# Fitting a helical minibinder to a surface of tryptophans and charges

A protein surface that mixes aromatic rings with charged side chains poses a double problem. A binder has to cover the rings closely enough to exclude water, while leaving each nearby charge either solvated or paired. The target here, a cyclophilin TM1367-like domain-containing protein from a Pseudomonadota bacterium, presents such a surface to a 64-residue minibinder. All structures and outcomes described here are computed predictions, and none has been tested experimentally.

Target sequence: MPTEYLRSSSRPPAKRDLRERAARAEPTSRLVTIQAGKVSIRARLLDTPTADRIWRALPIFSTAELWGQGEVFFETHLESGRERSARVIVEPGVIVYSPDRDVIGIPFGRTPISKAGEIRLWSPSNIWAEALDDVSVFRTVRPGEKVEVRRVESAPRQGR

Starting binder sequence: QTLKEIIMKVKSEEDLKKVMEKYGVKKEQIKDLADYLFDAYLKEGFSEEIEELLKILADYLYNQ

Predicted starting complex, target first:
Amino acid sequence: MPTEYLRSSSRPPAKRDLRERAARAEPTSRLVTIQAGKVSIRARLLDTPTADRIWRALPIFSTAELWGQGEVFFETHLESGRERSARVIVEPGVIVYSPDRDVIGIPFGRTPISKAGEIRLWSPSNIWAEALDDVSVFRTVRPGEKVEVRRVESAPRQGR
Amino acid sequence: QTLKEIIMKVKSEEDLKKVMEKYGVKKEQIKDLADYLFDAYLKEGFSEEIEELLKILADYLYNQ
């Protein structure tokens, strides 16, 4: 197996942890709210290209769609390529983006194609944020509810 | 008779591969059909038969 991926240029040898961190997204201080109808959660962005694209496009306004009883999703009108870390099987608390359909998804339960014990997305999706609140509140969302994704604004204390 | 009719009868990934070889079906055609079926049934819900088929197609398309 070629080892070029194991040695990012100039990195010290035996720094497996550094390569693992480089391959895995790190949380950032960027926060959003995701509201669908009467329910809302906060989420913390990860350090990924998809998260950056979404952040720059906020606020996003959309309309909730449901997939079975396990996922709320909505269109974004953004394009972002599939990342190496994209997943089909996920756990509650991740917030995803589907490159195939340009939607953000909030999985919280089994979907119509889930096998036993799994939450399964329709197609490989980028994880771009992690929820700070219980995503199961989205179980009450109805199709057609308004969706808003907004930055949580920091309150900087600067001179004028 | 149609690709949809042929694929709707598939019961496993092994059956899918046999059908694809017999009729010269490409992976891209399977993806297009899977996405079409997914979109068509999002609005109406999925029967057990359609859910099982979509599992087979997703496994074939996205088995990593």

The target's strands supply Trp67 and Phe73, while its loops supply Trp122, Pro112, Ile113 and the charged Asp100, Arg101, Lys115 and Arg120. The binder faces them with its third and fourth helices. Each design makes replacements in the template, meaning the best binder so far, and is compared with it.

## The charged rim and the aromatic centre

The first design changes Asp59 to Ile in helix 4, and predicted affinity decreases. The aspartate forms salt bridges with the target's Lys115 and Arg120, whereas isoleucine only rests against Lys115. The binder's Ala58 gains contact with the target's Trp122, but this apparently cannot repay the lost charge pairing.

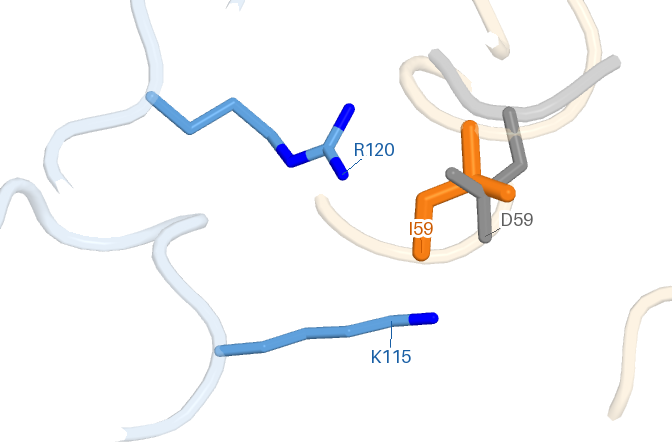
Asp59 to Ile beside the target's Lys115 and Arg120, with the old side chain in gray, the new one in orange and target residues in blue. These views use one predicted model apiece and draw its polar contacts as dashes; the text counts only contacts that most of the models share.

Combining Asp35 to Pro, Leu42 to Phe, Glu51 to Arg and Tyr62 to Lys scores far below the template. The original residues reach across the target: Asp35 to its Trp122, Leu42 to its Trp67 and Phe73, Glu51 to its Pro112, and Tyr62 to its Ser123 and Pro124. The variant cannot be placed reliably, so its contacts are unknown. Proline may disrupt helix 3, though the blame cannot be assigned to one replacement.

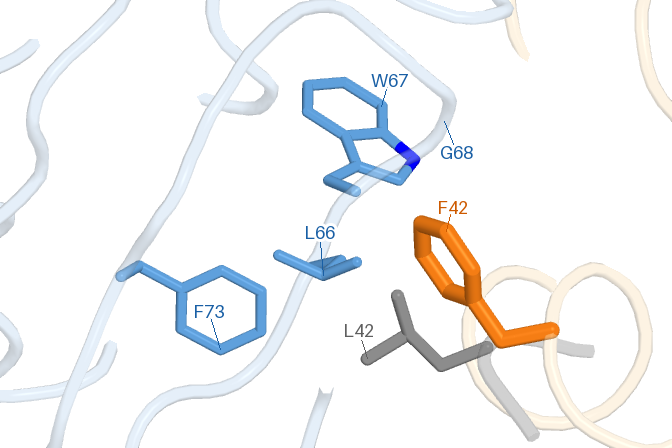
Leu42 to Phe, laid onto the template's pose, near the target's Trp67 and Phe73.

Computed binding goes down sharply with Asp35 to Arg, Phe38 to Leu, Lys55 to Leu and Asp59 to Gln. In the template, Phe38 lies against the target's Trp67, Arg101 and Trp122, and Lys55 against its Ile113. No dependable complex emerges for the variant. Plausible costs include losing the aromatic ring, neutralizing Asp59 and bringing a positive charge near the target's Arg101.

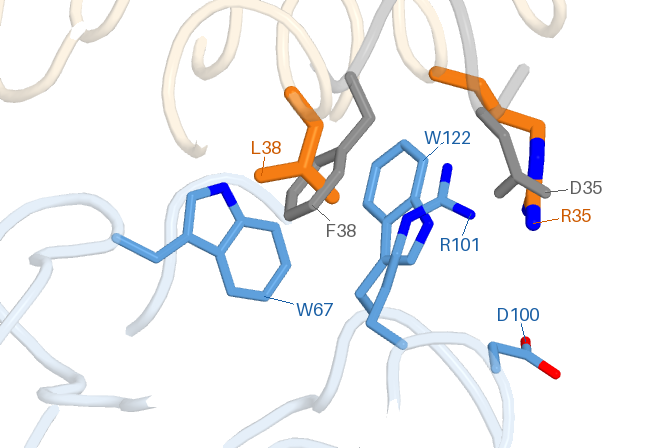
Phe38 to Leu and Asp35 to Arg, with the target's Trp67, Asp100, Arg101 and Trp122.

The set of Lys31 to Trp, Phe38 to Ile, Ala58 to Gln and Gln64 to Arg is predicted to be deleterious. Trp31 touches the target's Asp100 but cannot form lysine's salt bridge, and Ile38 keeps the target's tryptophans while losing Arg101. The binder's Asp35 trades its hydrogen bond to Trp122 for a salt bridge with Arg101, and its terminal Arg64 finds no lasting partner.

There are gains too. Gln58 hydrogen bonds to the target's Arg120 and the backbone of Leu121 and Trp122, and the binder's Tyr41 meets the target's Trp67 and Pro112. New contacts evidently do not guarantee a better design.

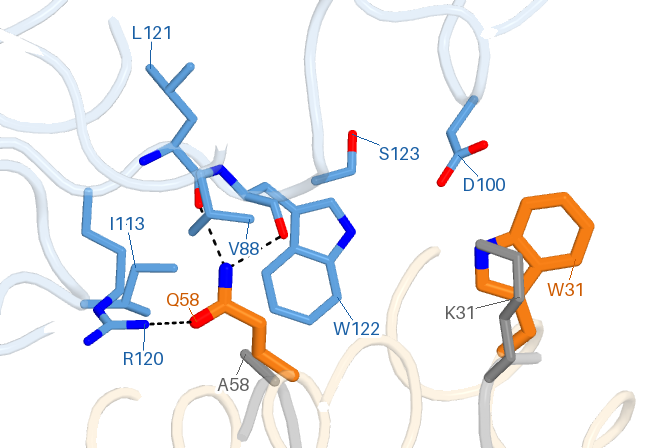
Ala58 to Gln and Lys31 to Trp, with target residues including Asp100, Arg120, Leu121 and Trp122.

With Asp35 to Ile, Asp39 to Glu, Leu54 to Glu and Asp59 to Arg, predicted affinity decreases greatly. The binder's position becomes uncertain, leaving only the old contacts to reason from. Leu54 covers the target's Trp122, where a carboxylate would be costly to bury, and Arg59 would face the positive Lys115 and Arg120. The links from Asp35 and Asp39 to the target's Trp122 and Arg101 are also at stake.

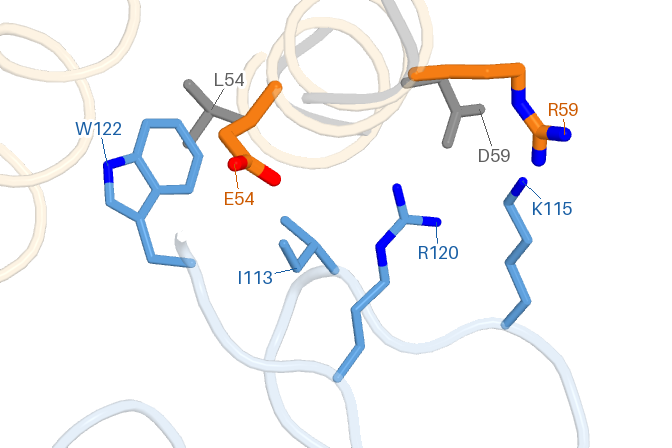
Leu54 to Glu and Asp59 to Arg, laid onto the template's pose, near the target's Ile113, Lys115, Arg120 and Trp122.

## Helix 3 against the target's Trp67 and Phe73

A single replacement, Leu42 to Val, is predicted to be beneficial. Leucine touches the target's Trp67 and Phe73, while the shorter valine touches Glu65 and Phe73. Its binder neighbours gain partners: Phe38 reaches Phe73, Tyr41 settles on Trp67, and Asp35 pairs with Arg101. The smaller side chain may let helix 3 seat more closely against the rings. This design becomes the template.

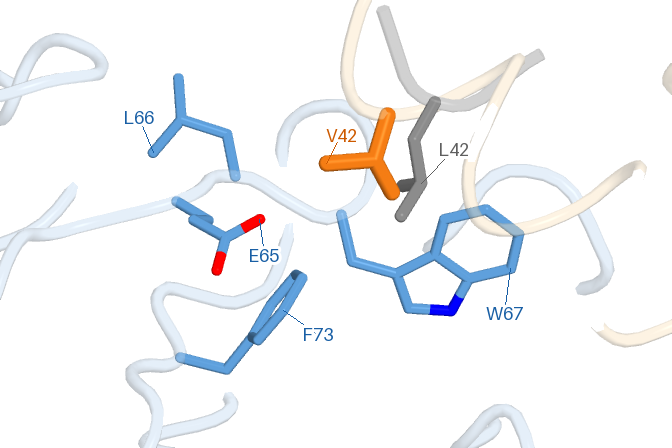
Leu42 to Val beside the target's Glu65, Leu66, Trp67 and Phe73.

A design carrying Asp35 to Gln, Phe38 to Met, Tyr41 to Trp and Leu54 to Val scores far below this template. Gln35 gives up the salt bridge with the target's Arg101, Met38 misses its Phe73, and Trp41 misses its Trp67. Val54 still meets the target's Trp122, but Glu51 leaves Pro112. Thinner coverage of the aromatic patch is a likely cause, although no replacement is isolated.

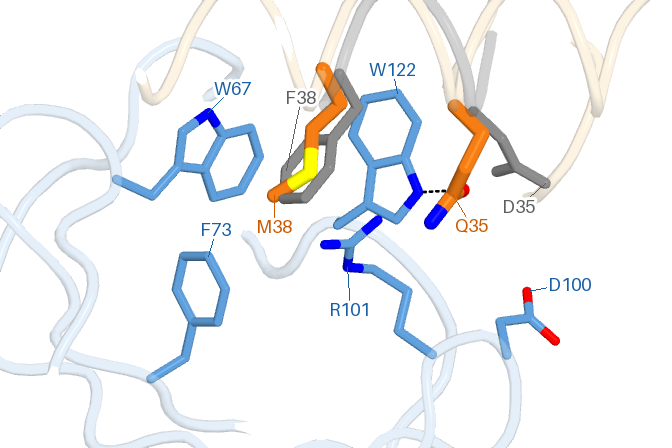
Phe38 to Met and Asp35 to Gln among the target's Trp67, Phe73, Asp100, Arg101 and Trp122.

## Around the target's Trp122 and Lys115

Computed binding goes up with Ala34 to Gly, Asp35 to Asn and Lys55 to Glu. Gly34 only grazes the target's Trp122, against which alanine rests. Asp35 pairs with the target's Arg101 but also sits near its negative Asp100, whereas neutral Asn35 avoids that repulsion and hydrogen bonds to Trp122. Glu55 retains contact with the target's Ile113 and adds Lys115. Relief of like-charge strain at positions 35 and 55 is a reasonable inference, and all three replacements enter the template together.

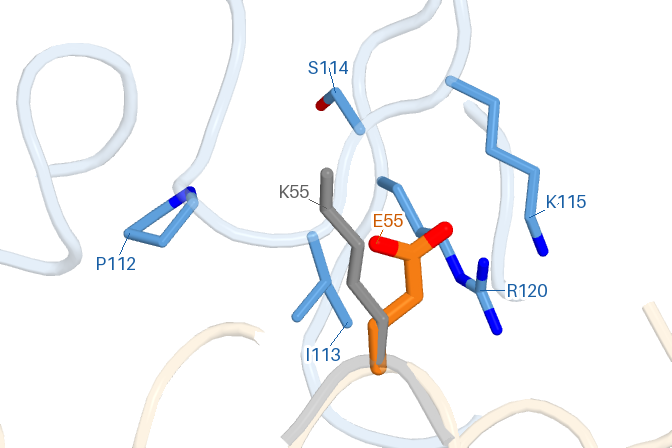
Lys55 to Glu beside the target's Pro112, Ile113, Lys115 and Arg120.

## The margins of the interface

Together, Ala40 to Ile, Phe46 to Tyr, Leu53 to Val and Asn63 to Gly are predicted to be helpful. Positions 40 and 53 lie in helices 3 and 4, and the others in loops. None holds a persistent target contact before or after, including Phe46, which touches the target's Pro112 in the starting binder but no longer does so steadily. The contacts do not explain this gain. All four replacements are carried forward.

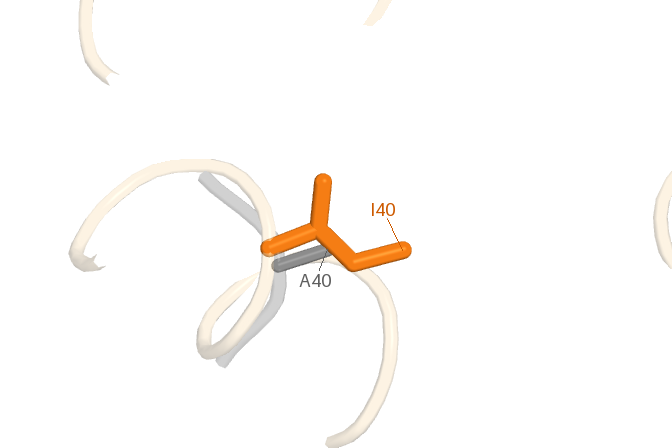
Ala40 to Ile, with no target residue close enough to be drawn.

## The packing faces of helices 3 and 4

Gly34 to Ala, Val42 to Leu and Glu55 to Lys restore three starting residues, and predicted affinity decreases. Ala34 regains the target's Trp122 and Leu42 its Trp67, while Lys55 loses contact with its Lys115. Elsewhere, the binder's Phe38, Leu54 and Ala58 lose Phe73, Trp67 and Trp122, respectively. This fits the idea that leucine at 42 holds its neighbours off the rings, though the other reversions may contribute.

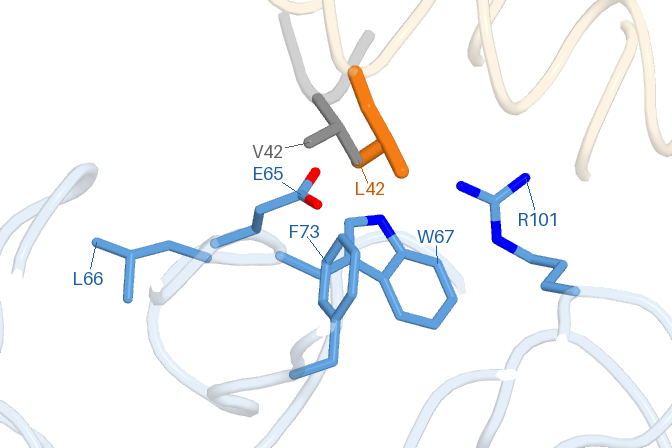
Val42 to Leu, with the target's Glu65, Trp67, Phe73 and Arg101.

Changing Val42 to Lys, Glu55 to Leu and Tyr62 to Ile is predicted to be very harmful. No trustworthy bound arrangement results. Lysine would put a charge where valine meets the target's Phe73, and isoleucine would remove the ring lying on its Ser123 and Pro124. Aromatic rings often stack well on proline, so either change could matter, as could the one beside the target's Ile113 and Lys115.

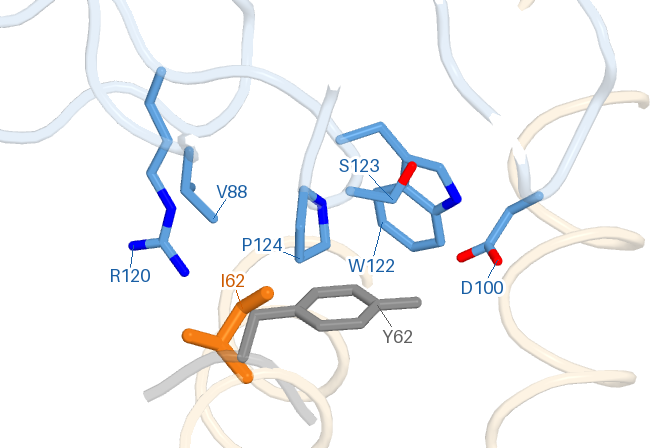
Tyr62 to Ile, with target residues including Val88, Trp122, Ser123 and Pro124.

When Leu54 to Ala, Glu55 to Ser and Ala58 to Ser are combined, computed binding goes down steeply. Ala54 keeps the target's Trp122 but falls short of Trp67, and Ser55 keeps Ile113 but loses Lys115. Ser58 exchanges contact with Trp122 for a hydrogen bond to the target's Arg120. Helix 4 probably offers too little nonpolar surface to cover the tryptophans.

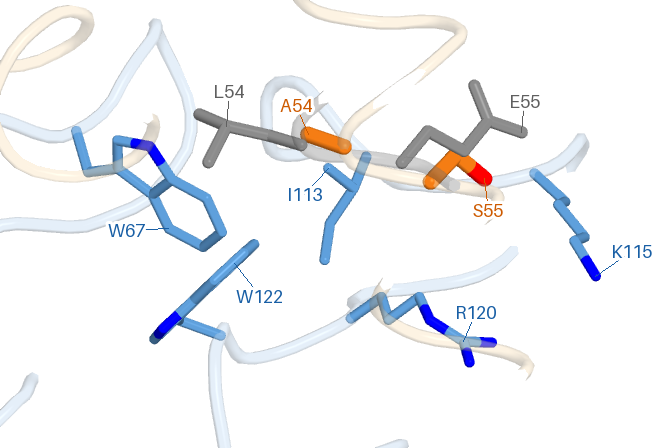
Leu54 to Ala and Glu55 to Ser, facing the target's Trp67, Ile113, Lys115 and Trp122.

## The target's basic loops and neighbouring rings

On its own, Asp39 to Glu is predicted to be neutral. Aspartate forms a salt bridge from helix 3 to the target's Arg101, which the longer glutamate only brushes. This particular bridge therefore seems to contribute little, perhaps because water competes well for both charges. The template keeps Asp39.

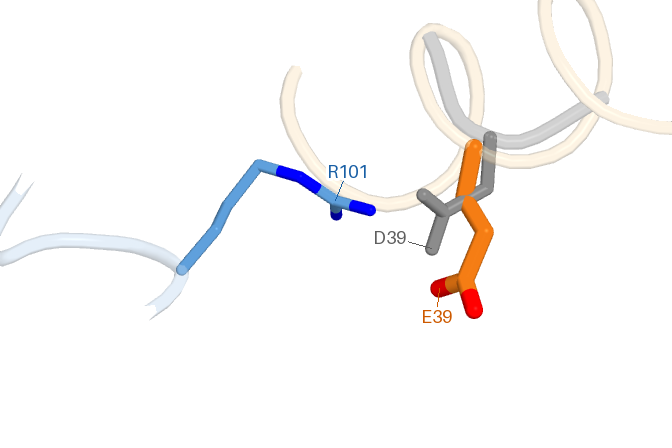
Asp39 to Glu beside the target's Arg101.

The design with Phe38 to Leu, Val42 to Thr and Asp59 to Glu scores far below the template. Leu38 loses the target's Phe73, and Thr42 still touches that ring but introduces a polar hydroxyl. Glu59 pairs with the target's Lys115 and no longer with Arg120. The binder's Asn35 gains contact with Arg101, but its Glu55 leaves Lys115 and its Asp39 approaches the target's negative Glu75. Several conservative changes can apparently add up to a poor fit.

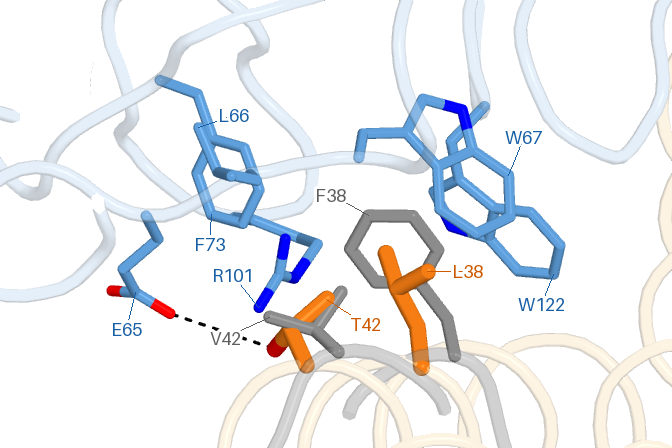
Phe38 to Leu and Val42 to Thr, with target residues including Trp67, Phe73, Arg101 and Trp122.

Glu55 to Ile leaves predicted affinity about the same. Isoleucine stays against the target's Ile113 and gives up Lys115. A negative charge is thus not essential here: nonpolar packing may compensate, or simply avoiding lysine may be what counts. Glu55 stays in the template.

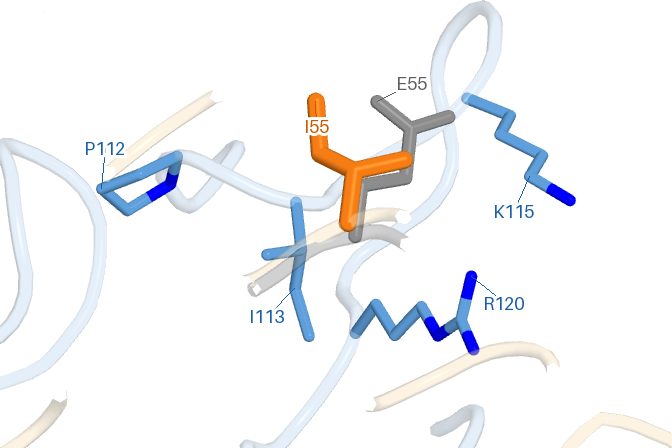
Glu55 to Ile near the target's Pro112, Ile113, Lys115 and Arg120.

Asn35 to Pro, Glu51 to Asp, Leu54 to Lys and Ala58 to Leu are jointly predicted to be strongly deleterious. The variant has no reliable placement, so any explanation is tentative. Proline would remove the hydrogen bond to the target's Trp122, lysine would bring a charge against its Trp67 and Trp122, and leucine might crowd the space alanine fills. The shorter Asp51 might also miss the target's Pro112.

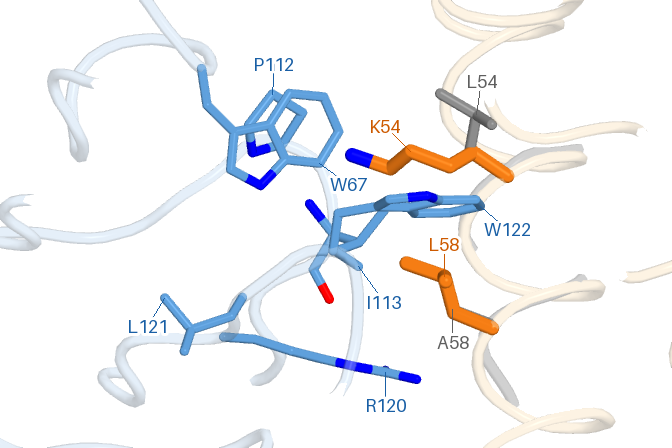
Ala58 to Leu and Leu54 to Lys, laid onto the template's pose, near the target's Trp67, Ile113, Arg120 and Trp122.

## The whole interface

The best design carries Ala34 to Gly, Asp35 to Asn, Ala40 to Ile, Leu42 to Val, Phe46 to Tyr, Leu53 to Val, Lys55 to Glu and Asn63 to Gly. It scores far above the starting binder, and its interface is predicted with confidence.

Final binder sequence: QTLKEIIMKVKSEEDLKKVMEKYGVKKEQIKDLGNYLFDIYVKEGYSEEIEEVLEILADYLYGQ

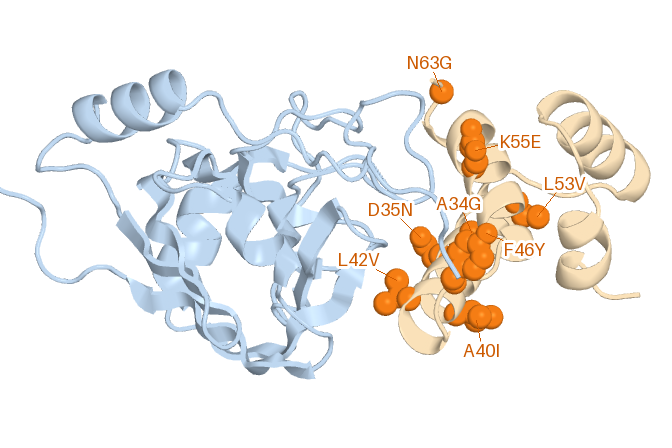
The final complex, with the target in pale blue, the binder in pale orange and side chains that differ from the start as orange spheres.

The predictions favor a closely fitted nonpolar centre over the target's Trp67, Phe73 and Trp122. The binder's Phe38 spans these rings, supported by Tyr41, Leu54 and a small Ala58. At position 42 valine is preferred to leucine, the only gain traced to a single replacement.

Around that centre, they favor Asp59 paired with the target's Lys115 and Arg120. With less direct evidence, they also favor a neutral hydrogen-bonding Asn35 at the target's Trp122, Lys31 opposite its Asp100, Glu51 against its Pro112, and Tyr62 on its Ser123 and Pro124. Binder position 39 accepts either acidic residue, and position 55 either glutamate or isoleucine.

The clearest thing to avoid is trading the charge of Asp59 for a hydrophobic side chain. The combined replacements also argue against proline in helix 3, losing the ring at 38, shrinking Leu54, and placing charged or polar groups at 42 and 54, where the binder is modelled to cover the target's aromatic rings.